# Side-chain replacements at the interface of a minibinder and a Helicobacter cupin

A loop leucine, flanked by a phenylalanine and a tyrosine, marked the site on the Helicobacter cupin where two helices of a 65-residue minibinder came together. All structures and effects on binding described here were computed, not measured.

Target sequence: MENFKSFPNAKTPSYFALKDFFEITQKHKEFLKNEGDANGETVRFCFHKSPNDSLHVMLIYHPYKKQIPEQIFLYTDSYYLVLNGKMSLINLKTKERVILDQKNSFLGKVERNIPYQMEILSESILFMEIRERNVQEKI

Starting binder sequence: NDEEKLRRLADEFESTDFIPYTPKSRKIRRKIVKVIMKLMETPPNSKEFKKLLEKLEKLLKELNQ

Computed backbone of the complex, before any changes:
């Protein structure tokens, strides 16, 4: 796909940005959908150049109601922005539930140290995931 | 240094996002989350903290297989 490079050995297709200045277009969204639907599996664009970057920004497509396990990250805040479809985020400590979709509540945050679980509520979903790691050792 | 080890293992866990969510890997991830939750409740200089770090390291190796 234009401006992105694949990782050939990943079971989850992941494409990393090749350029410092670019946009995401409808063609990129269609590529993710077509690739994900063809493989029956998650596909994502990674806007960060390396897994070692302190800020991870990803555009993710799940072609089905993927079962996402419980998660907790000690040093990482996570943000979710739904572009198409619907998900819930469940705070496993407080039992609070938020529902995110592209129209009304499109952005959610999970602060570090919060155990949570994502549930995909639509037949497929396109969303952004932004993760900011603790950068004490990288500054 | 137990604090440095926790930081390294936590970074390693985050990098496992590329590992598919199979029935097996989901079970291992659930165990990892439980261990991390216990670490958050355990004094950092205790024997239990070190034991939990060893368990976390073992689970991460199992997840990466």
């Amino acid at each position: 796909m234009e401006n992105f490079k694949s990782f050939p050995n990943a079971k989850t297709p992941s494409y990393f940005a090749l350029k410092d200045f670019f946009e995401i277009t409808q063609k990129h969204k269609e590529f993710l959908k077509n690739e994900g639907d063809a493989n029956g599996e998650t596909v994502r664009f990674c806007f960060h150049k390396s897994p070692n970057d302190s800020l991870h920004v990803m555009l993710i497509y799940h072609p089905y109601k993927k079962q996402i396990p419980e998660q907790i990250f000690l040093y990482t805040d996570s943000y979710y922005l739904v572009l198409n479809g619907k998900m819930s985020l469940i705070n496993l400590k407080t039992k609070e539930r938020v529902i995110l979709d592209q129209k009304n509540s499109f952005l959610g945050k999970v602060e570090r140290n919060i155990p949570y679980q994502m549930e995909i509520l639509s037949e497929s979903i396109l969303f952004m995931e932004i993760r900011e790691r603790n950068v004490q050792e990288k500054i | 240094n137990d604090e440095e080890k926790l930081r390294r293992l936590a970074d390693e866990f985050e990098s496992t996002d590329f590992i598919p969510y199979t029935p097996k890997s989901r079970k291992i991830r659930r165990k990892i989350v439980k261990v991390i939750m216990k670490l958050m409740e355990t004094p950092p200089n205790s024997k239990e903290f070190k034991k939990l770090l060893e368990k976390l390291e073992k689970l991460l190796k199992e997840l990466n297989q």

## Helix 1 and the adjoining loop

The first design combined A10S, D11E and E14N in binder helix 1 and was predicted to strengthen binding greatly. E14 had bonded to target T76 and R133; in a shifted pose, N14 stayed against target F73 and hydrogen-bonded to the I72 backbone. S10 kept target L74 but lost Y75, E11 made no lasting contact, and binder F13 settled against target E70 and I72. The neutral amide may have favored this arrangement, although no replacement was tested alone. All three were carried forward as the working design.

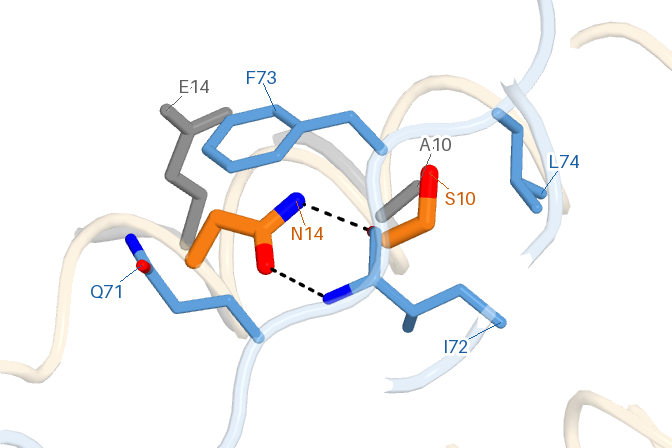
E14N and A10S beside target I72, F73 and L74, with the old binder laid onto the new pose (old side chains gray, new ones orange, target residues blue). Throughout, dashed lines are the polar contacts of just the one model drawn; the description keeps to bonds found in a majority of the models.

R7F, Y21A and M37A together were predicted to weaken binding sharply. F7 kept target Y75 and added V135, but A21 gave up the tyrosine's hydrogen bonds to target E70 and Q117, and A37 no longer reached target K93. The pose moved, plausibly because the alanines removed support.

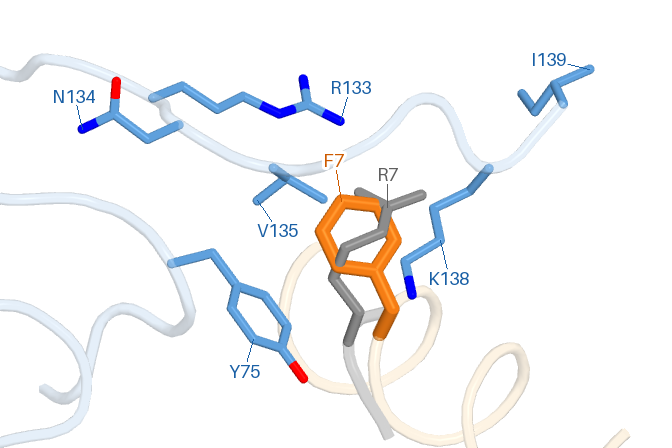
R7F near target Y75, N134 and V135.

A large predicted weakening followed E3M and F13L. M3 found target I139, while L13 left target E70 and I72 for F73. The binder shifted and N14 lost its backbone hydrogen bond, suggesting that the ring at position 13 had helped seat the helix.

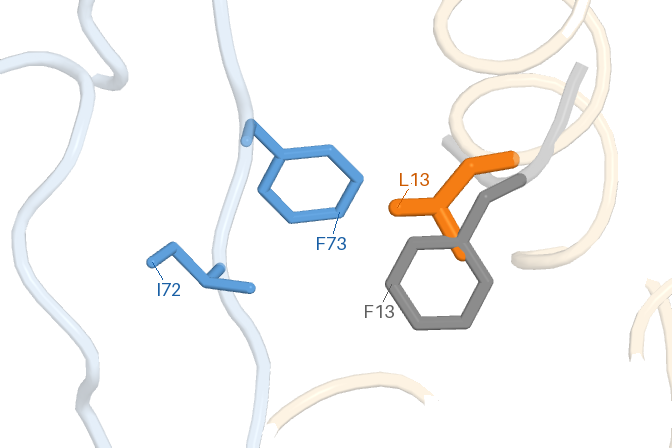
F13L with target I72 and F73, the old binder laid onto the new pose.

## The two helices along the target loop

With E4Y, R29V and M37F, binding was predicted to weaken markedly. Y4 gained a hydrogen bond to target Q136, F37 added target I72, and V29 met target E70 where the arginine had met P69. Binder F13 lost E70 and I72, however, and Y21 lost its bond to E70. The new helix 2 side chains may have competed for the same surface.

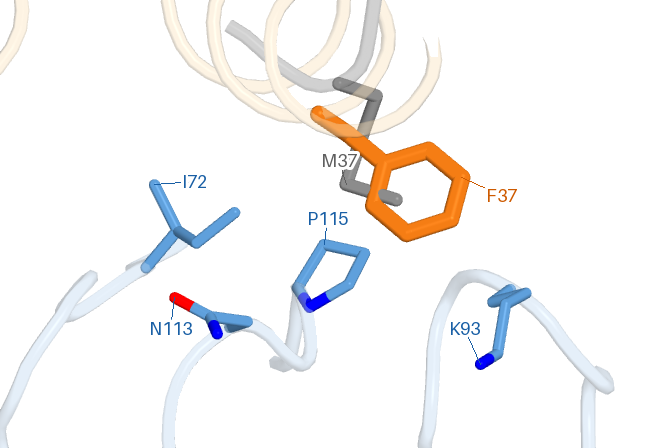
M37F among target I72, K93, N113 and P115.

The design carrying S10A, N14D and E54K was predicted to weaken binding greatly. A10 regained target Y75, D14 bonded to target T76 instead of the I72 backbone, and K54 made no steady contact. The interface came to resemble the starting one, perhaps because aspartate, unlike asparagine, cannot donate a side-chain hydrogen bond to a backbone carbonyl.

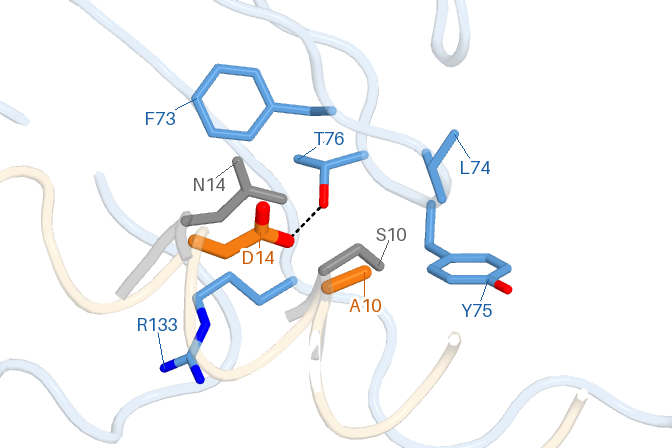
N14D and S10A beside target F73, L74, Y75 and T76, the old binder laid onto the new pose.

Pairing N14H with R30H substantially weakened predicted binding. H14 preserved the asparagine's contacts, and H30 hydrogen-bonded to target E70, which the arginine had only grazed. Neither contact explained the result, but binder F13 lost its hold on target E70 and I72, and binder M40 parted from target Y75.

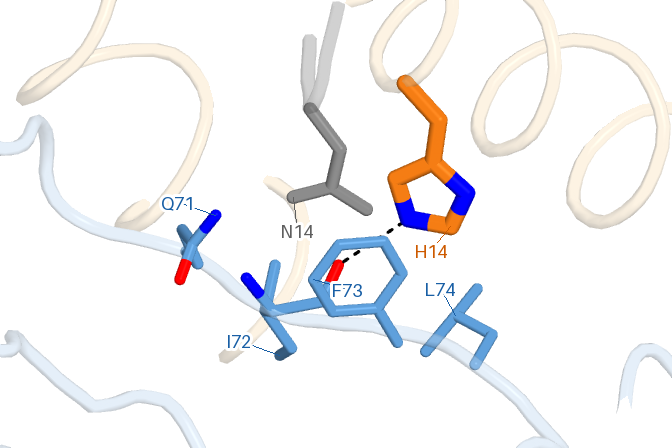
N14H beside target Q71, I72 and F73.

## Around target L74, Y75 and K11

L6V and F18L were predicted to weaken binding. The shorter V6 scarcely reached target L74, whereas L18 sat more closely against target K11 than the phenylalanine had. Binder M40 also lost target N113. Reduced nonpolar cover of L74 was a plausible cause.

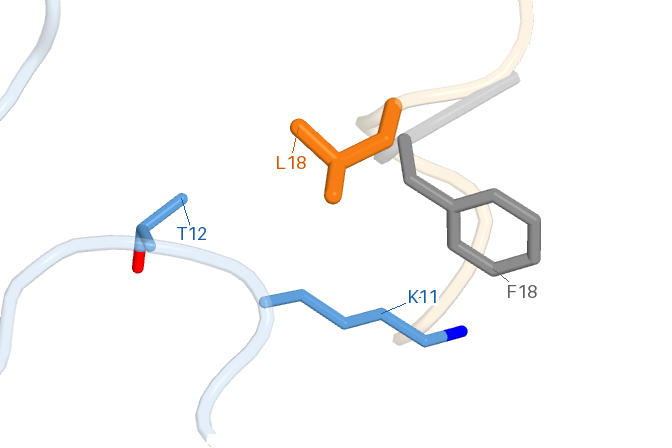
F18L near target K11 and T12.

R7W and M40L were predicted to strengthen binding. R7 had rested on target Y75 alone, while W7 spanned Y75, N134 and E137. L40 retained target L74 and N113 but not Y75, and binder I36 lost L74. The broad indole ring may have outweighed these losses, though its share could not be separated from the leucine's. Both replacements entered the working design.

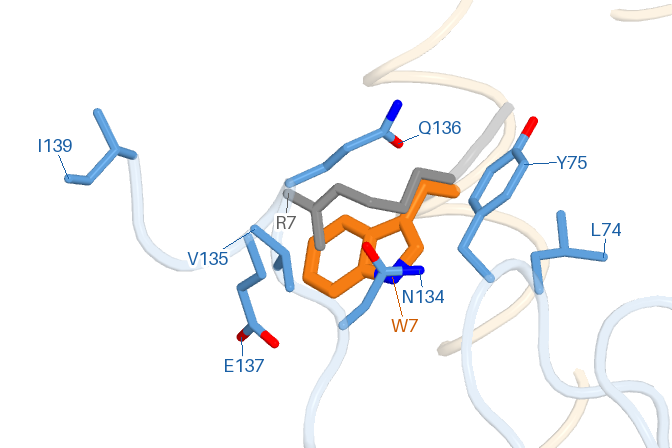
R7W among target Y75, N134 and E137.

Predicted binding was essentially unchanged by L6R and F18H. R6 still lay against target L74, presumably through its aliphatic stem, and added a hydrogen bond to Y75, while H18 lost target K11. The effects could have been small or offsetting, and neither replacement was kept.

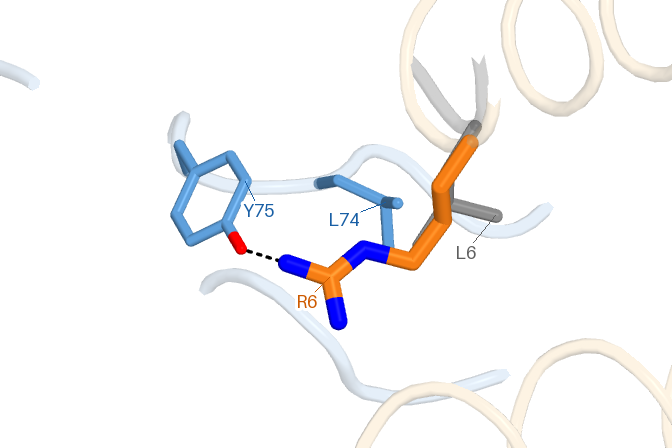
L6R beside target L74 and Y75.

## The target stretch from Q67 to F73 and its surroundings

For L6I, F13L and S15A, the prediction was a pronounced weakening of binding. I6 kept target L74 and added I139, and A15 only brushed target P51. As before, L13 traded target E70 and I72 for F73, the pose moved, and N14 lost its backbone bond. This recurrence with different accompanying replacements cast suspicion on F13L.

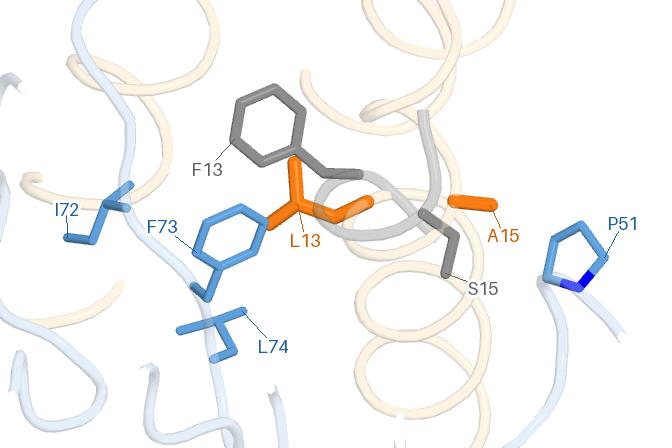
F13L and S15A with target P51, I72 and F73, the old binder laid onto the new pose.

In helix 2, R26W and R29K were predicted to weaken binding severely. R26 had made no stable contact, but W26 covered target Q67, I68 and P69, while K29 stayed on P69. The binder shifted, separating its F13 from target E70 and I72 and its D17 from P69. The added surface apparently came at the expense of existing contacts.

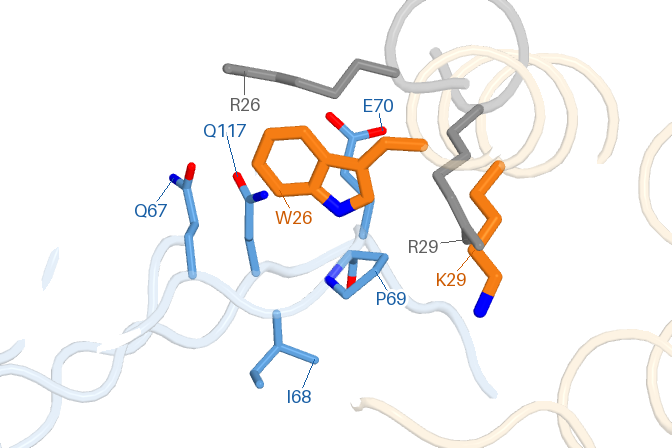
R26W and R29K near target Q67, I68 and P69.

Introducing L6Y, N14Q and R29Y greatly weakened predicted binding. The original side chains had engaged target L74, I72 and F73, and P69, respectively. No reliable placement of the new binder emerged, so contacts could not explain the result.

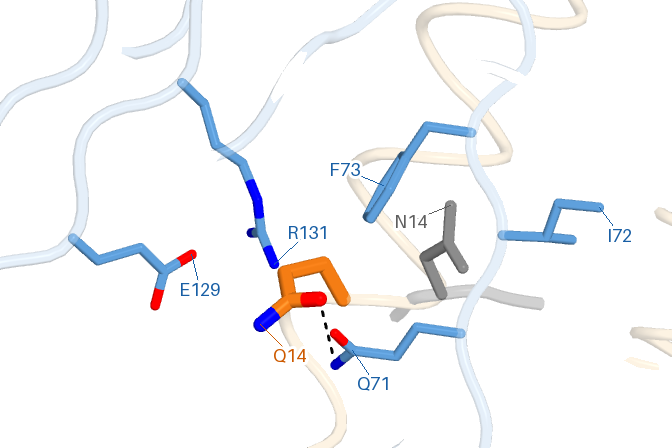
N14Q with target Q71, I72 and F73.

L6M, S10D and Y21F were predicted to weaken binding by a wide margin. M6 kept target L74, but F21, lacking the hydroxyl, lost the bonds to target E70 and Q117 and retained only P69. D10 gained a hydrogen bond to the target L74 backbone and a salt bridge to R133. That attraction may have drawn helix 1 away, since the pose shifted and binder F13 and N14 both lost target I72.

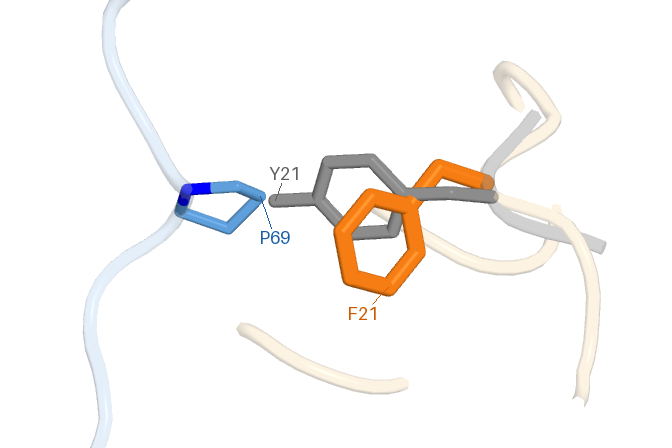
Y21F beside target P69, the old binder laid onto the new pose.

The loop replacements F18G and N45G left predicted binding about the same. G18 lost target K11, and position 45 had no steady contact before or after. The K11 contact therefore seemed dispensable, consistent with the earlier histidine. The working design stayed as it was.

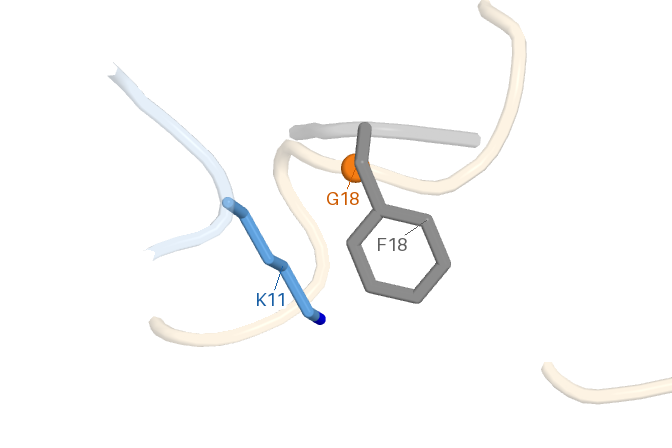
F18G near target K11.

Binding was predicted to weaken drastically with L6T, F13P and R29M. The replaced residues had touched target L74, E70 and I72, and P69, respectively, but the new complex was too uncertain to interpret. Proline could have distorted helix 1 as well as removing the ring.

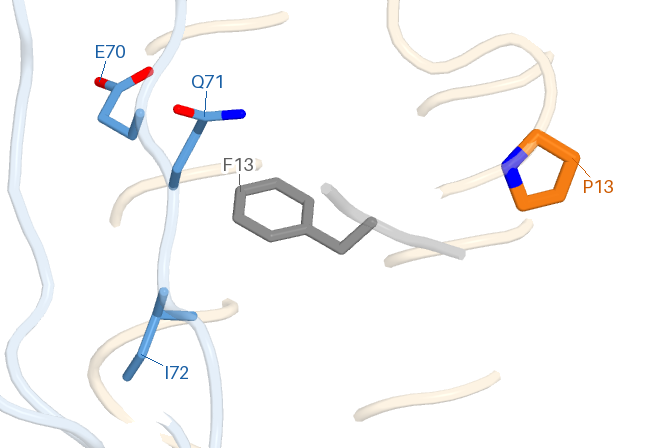
F13P beside target E70, Q71 and I72, the variant laid onto the earlier design's pose.

F13Y, N14Q and R30K were predicted to weaken binding. Q14 preserved the bond to the target I72 backbone, and K30, like the arginine, hardly met target E70. Y13 exchanged the phenylalanine's packing for a hydrogen bond to the E70 backbone, while binder D17 and V33 lost target P69 and P115, respectively. A hydroxyl may have suited this position less well than a bare ring.

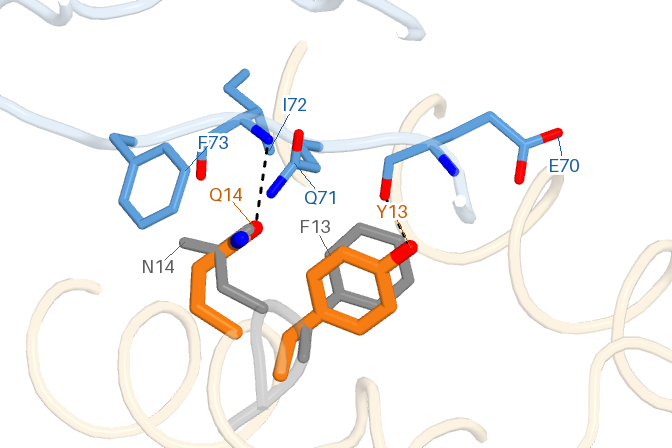
N14Q and F13Y beside target E70, I72 and F73.

## The whole interface

The best design overall carried R7W, A10S, D11E, E14N and M40L. Its interface was modelled with confidence, and it was predicted to bind far more strongly than the starting design.

Final binder sequence: NDEEKLWRLSEEFNSTDFIPYTPKSRKIRRKIVKVIMKLLETPPNSKEFKKLLEKLEKLLKELNQ

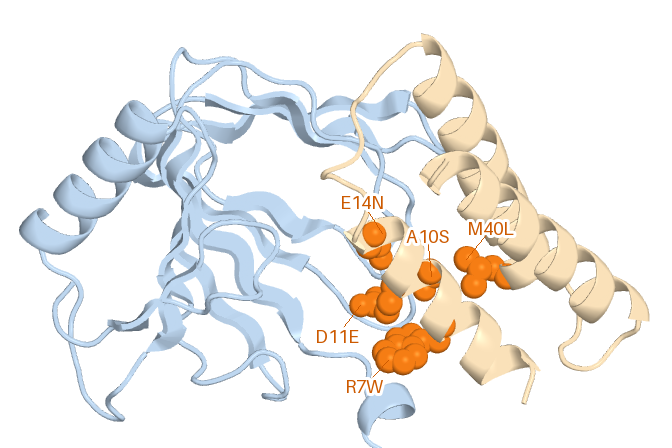
The final complex, with the target pale blue, the binder pale orange and side chains that differ from the start as orange spheres.

The predictions favored a binder that followed the target from Q67 to Y75, although every preference was inferred from combined replacements. At the center, they favored phenylalanine at binder position 13, against target E70 and I72, and asparagine at 14, bonded to the I72 backbone. Histidine and glutamine could make that bond too, but appeared only in designs with weaker predicted binding. Tyrosine at 21 supplied a ring for target P69 and hydrogen bonds to E70 and Q117.

Around this center, the favored binder had a side chain at 6 long enough to reach target L74, tryptophan at 7 against Y75, and a small, neutral serine at 10. Aliphatic residues at 33, 36, 37 and 40 covered target I72, L74 and P115, and R29 lay against P69, while position 18 tolerated change. The predictions disfavored designs with acidic residues at 10 or 14, or new rings at 26, 30 or 37. Most consistently, they disfavored gaining contacts elsewhere while losing the fit of binder F13 against target E70 and I72.